# Mutational analysis of a minibinder against UPF0102 protein AUJ89_02515

The target was UPF0102 protein AUJ89_02515 from unclassified Candidatus Omnitrophota, or possibly one domain of it.

Target sequence: MAKTKEVGRWAECIAAHFLNIKGFKILSRNFNTRFGEIDIVAQGDGVIAFVEVRFRGKGSYLLPEETITYKKQQRIKTAASIYMNSFDLTDANVRFDVICVSKDKWFMLPNVRHIVDAF

Starting binder sequence: QFARALRLYQDGFVFYIDDSSDPELREQQVLLYAAFLGLLPLVRAGRFDEAERQAERVAEEAERRGFNERIVARALRRFREFVRRRRRQ

In silico complex, binder last:
Amino acid sequence: MAKTKEVGRWAECIAAHFLNIKGFKILSRNFNTRFGEIDIVAQGDGVIAFVEVRFRGKGSYLLPEETITYKKQQRIKTAASIYMNSFDLTDANVRFDVICVSKDKWFMLPNVRHIVDAF
Amino acid sequence: QFARALRLYQDGFVFYIDDSSDPELREQQVLLYAAFLGLLPLVRAGRFDEAERQAERVAEEAERRGFNERIVARALRRFREFVRRRRRQ
Repeated sequence: MAKTKEVGRWAECIAAHFLNIKGFKILSRNFNTRFGEIDIVAQGDGVIAFVEVRFRGKGSYLLPEETITYKKQQRIKTAASIYMNSFDLTDANVRFDVICVSKDKWFMLPNVRHIVDAF
Repeated sequence: QFARALRLYQDGFVFYIDDSSDPELREQQVLLYAAFLGLLPLVRAGRFDEAERQAERVAEEAERRGFNERIVARALRRFREFVRRRRRQ
């Protein structure tokens, strides 16, 4: 339980920094609504990217986009609409990305994959 | 030159990303920071010698993957400095 929460925080921190070094500006982290949540909202490449962060441990072979259910995608899209209205961004181009952080061993370097336009 | 430097911070461990035009070198620095962040539980538990041993293993793995040697050495030095500060507390 505590390890899962800590790993989630670690993965989001890494994803945010990864986006920063790619030139994105982080607009929000952990944007929550009663209808859905967004891990990271970032601006770059002429879009507002709504980013879902995933962590994959040892033995996981699933691609990040393969594990995001239609229901989860709809919750993210609903939260994104709320975000856009709340900040007067309704004319902006939007994109939905996934960042997958994986780590096979305790002390090994992580692998970070940015799936642009994942859904 | 320094306008694009990024400050990475977690639990008192501070790490700066060089203002490098090479995206691969910036990525290497973020990945090293991430790996060292994964060792913070050892530091919080007071397992300082183990944290340093694991940091050396991270550095060795980074070198095997072809990470820039200067970047790896600097990251390891910063983590060791952080551990030494915590050991004195």

All structures and binding outcomes described here were predicted computationally, and none was measured.

## Y33R+Q54N+R57H+R65A

In the starting binder, the initial baseline, Arg65 lay against target Leu109, while Tyr33 grazed target His17, and Gln54 and Arg57 grazed target Phe107. The takeaway for these four mutations was that predicted binding deteriorated sharply. No reliable pose emerged, and no single mutation could be blamed.

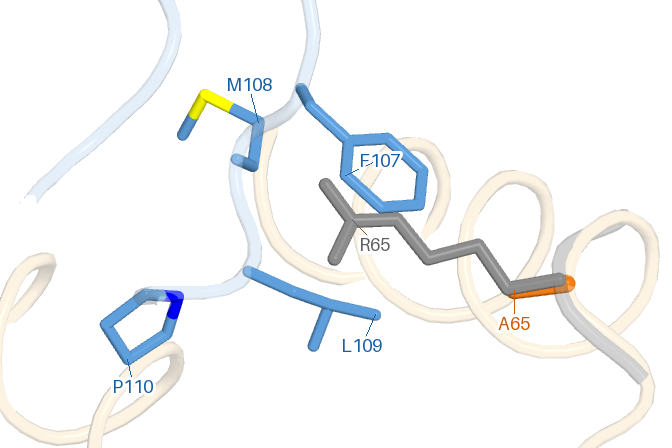
R65A is shown with the old side chain in gray, the new one in orange, and target Phe107, Met108, Leu109 and Pro110 in blue. In every panel, a dashed line is a polar contact in that particular model; only those that persist from model to model count as bonds in the text.

## L37V

This step examined L37V in the binder's first helix, where leucine brushed target Trp10 and Cys13. Modelled binding was essentially unaffected. Valine retained only the light Trp10 contact, and binder Leu31 gained packing with target Val112. Leucine's full length appeared dispensable, but the baseline was kept.

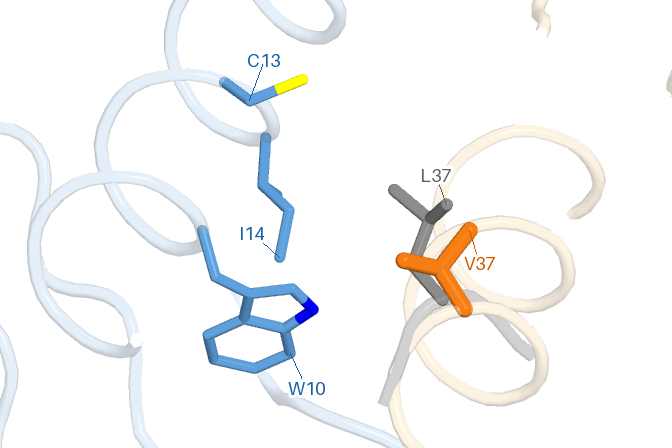
L37V is shown beside target Trp10, Cys13 and Ile14.

## R26Y+E27Y+L31H+P41N

Binder Arg26 rested on target Ile21 and hydrogen-bonded to its backbone, while binder Glu27, Leu31 and Pro41 met target Phe18, Pro110 and, faintly, Glu6, respectively. Mutating all four greatly weakened predicted binding. The binder could not be placed confidently; polar histidine at a hydrophobic contact was one possible cause among several.

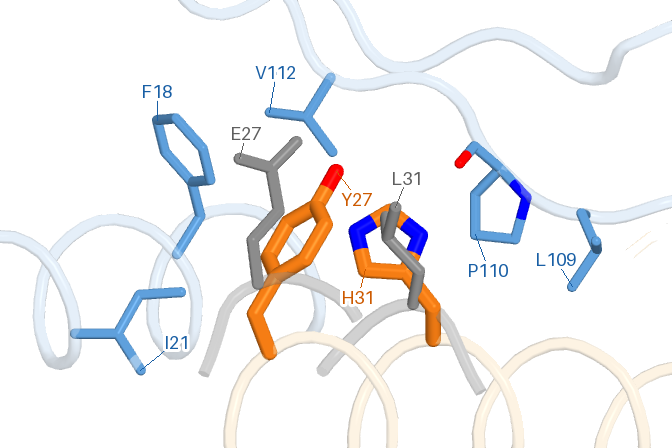
E27Y+L31H is shown with target Phe18, Ile21, Leu109, Pro110 and Val112.

## E27D

E27D removed one methylene from binder Glu27, which leaned on target Phe18. For this variant, computed binding strength shrank markedly, leaving no dependable pose. Aspartate keeps the charge, so its shorter reach or lower helix propensity may have been responsible.

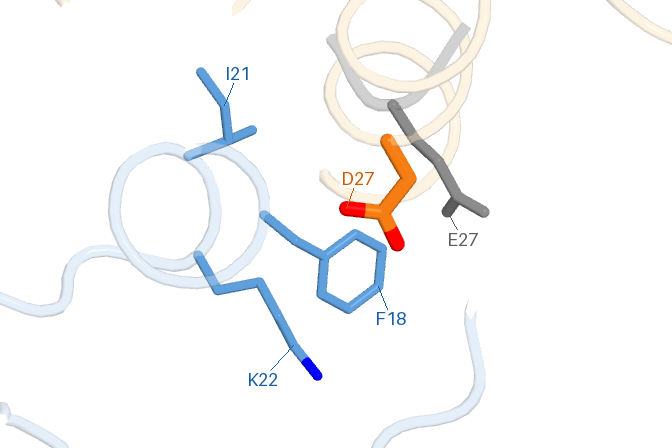
E27D is shown near target Phe18, Ile21 and Lys22.

## L32M+E61D

Binder Leu32 and Glu61, on the first and second helices, both contacted target Leu109. The result for L32M+E61D was that predicted binding held steady, and the pair was not retained. Methionine only skimmed Leu109, whereas aspartate hydrogen-bonded to that residue's backbone and lay against target Met108, possibly offsetting the looser packing.

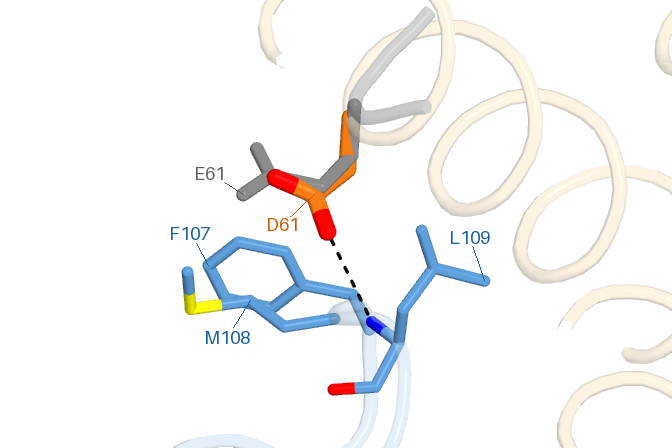
E61D is shown with target Phe107, Met108 and Leu109.

## R57Q

Here R57Q was examined, removing a second-helix charge that scarcely reached target Phe107. Expected binding was about the same, and the baseline stood. Glutamine brushed target Met108, which also gained packing from binder Gln54 and a hydrogen bond from binder Glu61 to its backbone. These additions apparently counted for little.

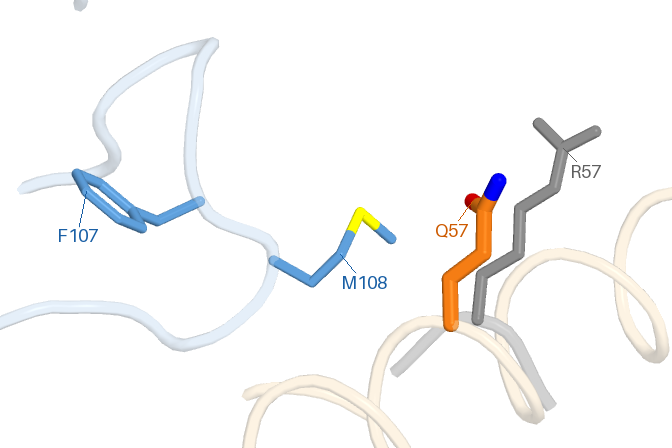
R57Q is shown beside target Phe107 and Met108.

## L31I+R57E+E61Q+R65K

These binder positions faced one target loop: Leu31 met its Pro110, Arg57 grazed its Phe107, and Glu61 and Arg65 met its Leu109. The combination left predicted binding much as it was and was set aside.

Binder Ile31 contacted target Leu109 and Pro110, and binder Glu57 and Gln54 reached target Met108. Binder Gln61 lay against target Phe107 and Met108 and hydrogen-bonded to the backbone of target Trp106 and Met108, while binder Lys65 only brushed the loop. This region seemed to accept several arrangements equally.

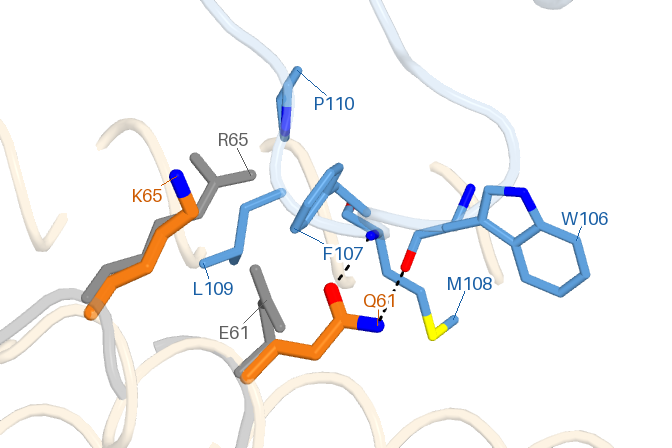
E61Q+R65K is shown with target Trp106 through Pro110.

## L31V+A35Y

L31V shortened the binder side chain on target Pro110, and A35Y enlarged the one on target Leu109. Computed binding strength fell steeply, and no credible pose remained. Tyrosine may have overfilled a space suited to alanine, although its effect was not isolated.

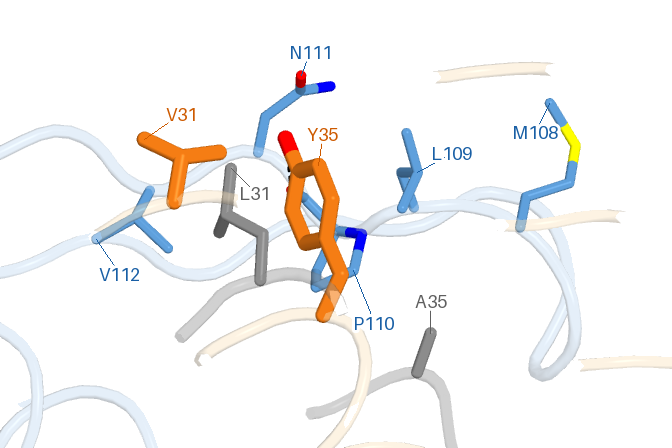
L31V+A35Y is shown with target Met108 through Val112.

## Y33F

Y33F removed the hydroxyl from binder Tyr33, a first-helix residue in marginal contact with target His17. The finding was that predicted binding improved, and this variant became the baseline. Phenylalanine now packed against the histidine, plausibly because the ring could settle closer without burying a polar group.

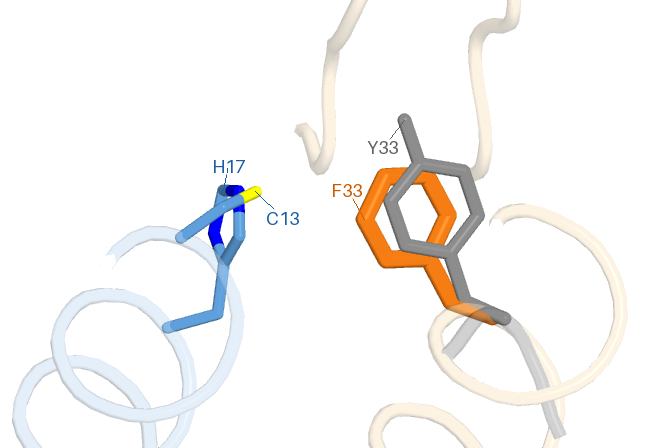
Y33F is shown beside target Cys13 and His17.

## V30W+L37F

This step examined aromatic replacements for binder Val30, which contacted target His17 and Ile21, and binder Leu37, now resting on target Trp10. Modelled binding was severely diminished. No trustworthy pose was available to explain this, though either larger side chain might have crowded the interface.

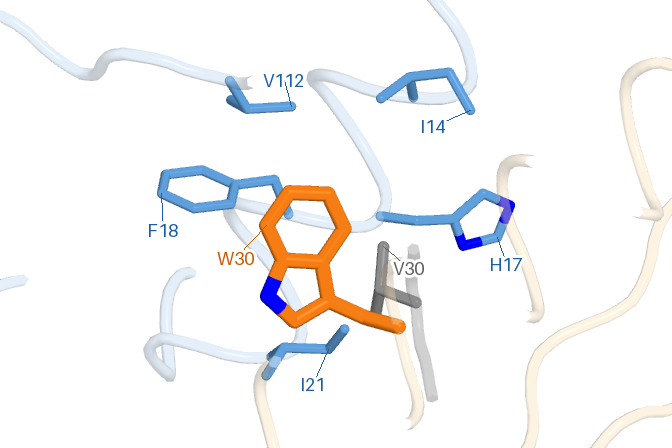
V30W is shown among target Ile14, His17, Phe18, Ile21 and Val112.

## Q10F+L37A

Gln10, on the binder's first strand, lay against target Cys13, and binder Leu37 against target Trp10. What Q10F+L37A did to predicted binding was strengthen it greatly, and both mutations joined Y33F in the baseline.

Binder Phe10 spread across target Arg9, Trp10 and Cys13, while binder Ala37 only grazed the tryptophan. Binder Tyr9 gained a backbone hydrogen bond to target His17, although binder Asp11 approached the like charge of target Glu6. The ring probably covered more nonpolar surface, perhaps using room that alanine vacated, but neither mutation was tested alone.

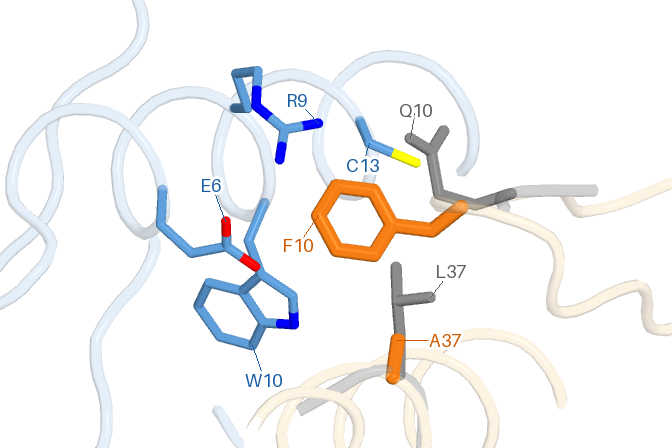
Q10F+L37A is shown with target Glu6, Arg9, Trp10 and Cys13.

## L8N+I17L+R57K+V58S

Binder Leu8 rested on target His17. The other contacts were light: binder Ile17 with target Ile21, binder Arg57 with target Phe107, and binder Val58 with target Phe107 and Leu109. The takeaway for this set was a large deterioration in predicted binding, with no reliable pose. Polar asparagine and serine may have undermined hydrophobic packing at the interface or within the binder.

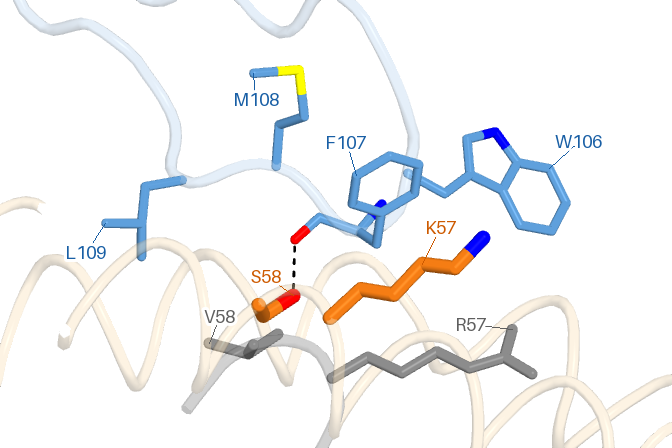
R57K+V58S is shown with target Trp106 through Leu109.

## L32K

Here L32K was examined, placing a charge where binder Leu32 met target Leu109. Expected binding was drastically reduced, and the complex could not be modelled confidently. Since methionine had been tolerated alongside E61D, the likely problem was burying a charge in nonpolar surroundings.

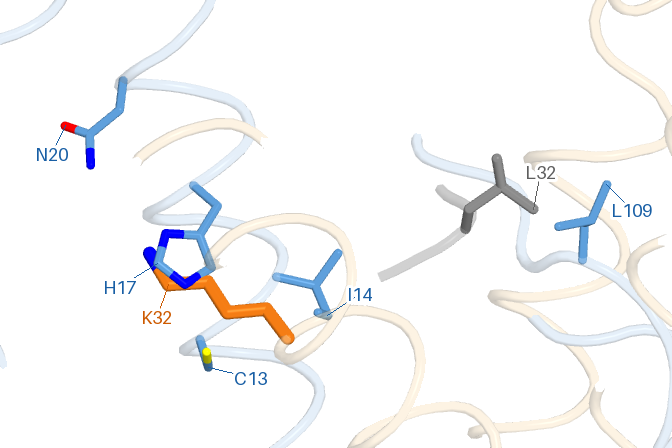
L32K is overlaid on the earlier design's pose, with target Cys13, Ile14, His17, Asn20 and Leu109.

## Y9E+N68D

Binder Tyr9 formed a backbone hydrogen bond to target His17, whereas Asn68, in a binder loop, had no persistent target contact. Making both acidic left computed binding essentially as it was, and the baseline was unchanged. Glutamate preserved the bond, consistent with a main-chain interaction, and aspartate gained no steady contact.

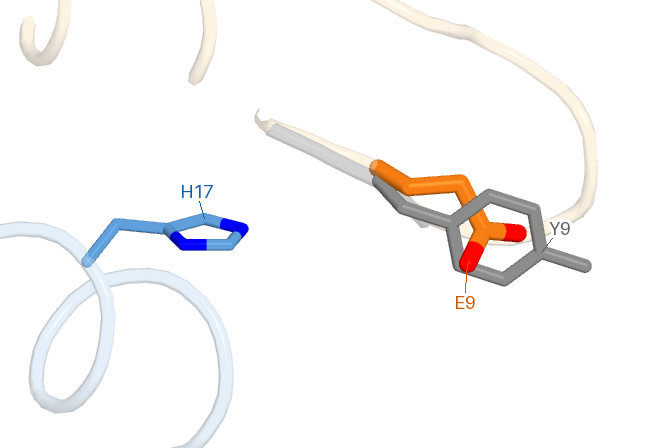
Y9E is shown beside target His17.

## Y9E+E24A+R26I+V30F

Y9E, at the backbone link to target His17, was combined with three first-helix mutations. Binder Glu24 lacked a steady target contact, while binder Arg26 and Val30 lay against target Ile21, the arginine also bonding to its backbone. For this variant, predicted binding strength grew, and all four mutations entered the baseline.

Binder Phe30 nestled among target Ile14, His17, Phe18, Ile21 and Val112. Binder Glu9 kept the backbone bond, Ala24 remained uninvolved, and Ile26 merely grazed target Ile21. Elsewhere, binder Pro41 gained packing with target Glu6, and binder Glu61 engaged target Phe107 and the Met108 backbone. Binder Glu27 lost its packing with target Phe18, suggesting that this contact alone did not explain E27D.

Phenylalanine plausibly filled a patch that valine underfilled and tryptophan may have crowded, although neither aromatic mutation was isolated.

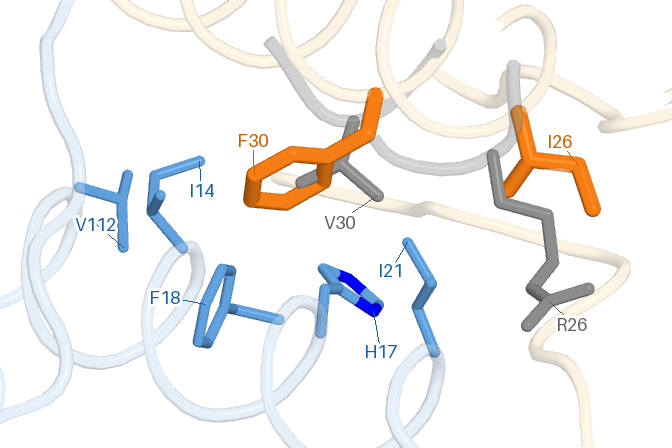
R26I+V30F is shown among target Ile14, His17, Phe18, Ile21 and Val112.

## E9D

E9D shortened binder Glu9, whose backbone bonded to target His17. The result was that predicted binding held steady, and glutamate was kept. The bond persisted, again suggesting that the side chain mattered little here.

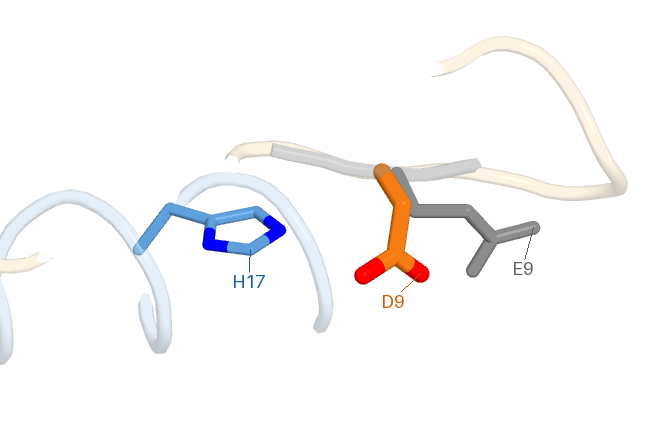
E9D is shown beside target His17.

## Y9E+Q10F+E24A+R26I+V30F+Y33F+L37A

The best design carried these seven mutations. It had a confidently modelled interface and was predicted to bind far better than the starting binder.

Final binder sequence: QFARALRLEFDGFVFYIDDSSDPALIEQQFLLFAAFAGLLPLVRAGRFDEAERQAERVAEEAERRGFNERIVARALRRFREFVRRRRRQ

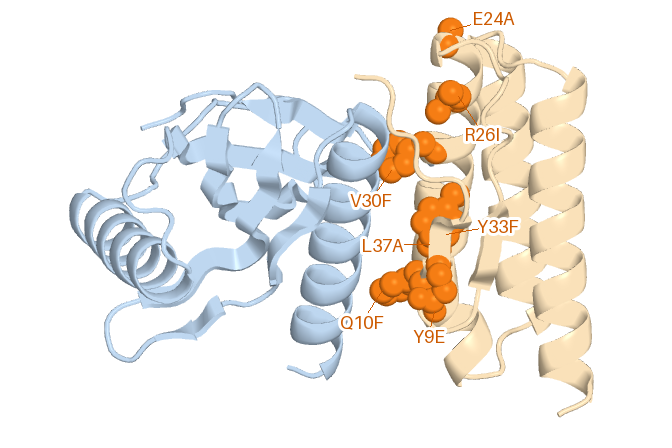
The whole final complex is shown with the target in pale blue, the binder in pale orange and the mutated side chains as orange spheres.

The predictions favored nonpolar aromatic rings along the target helix spanning Glu6 to Ile21: binder Phe10 over target Arg9, Trp10 and Cys13, binder Phe33 against target Ile14 and His17, and binder Phe30 in the patch around target Phe18 and Ile21. Only Y33F showed its benefit in isolation, and Q10F came with a small residue at binder position 37. Polar support came from the backbone of binder position 9, which accepted tyrosine or either acid, and from salt bridges joining binder Asp11 to target Arg9 and binder Arg44 to target Glu6.

At the target loop around Leu109, the models favored hydrophobic residues at binder positions 31 and 32 and probably a small one at 35, while rearranging polar residues at 57, 61 and 65 brought no gain. They argued most directly against lysine at binder position 32 and aspartate at 27. More tentatively, because these changes came in combinations, they disfavored tryptophan at 30, bulky rings at 35 and 37, and polar replacements at 8 and 58.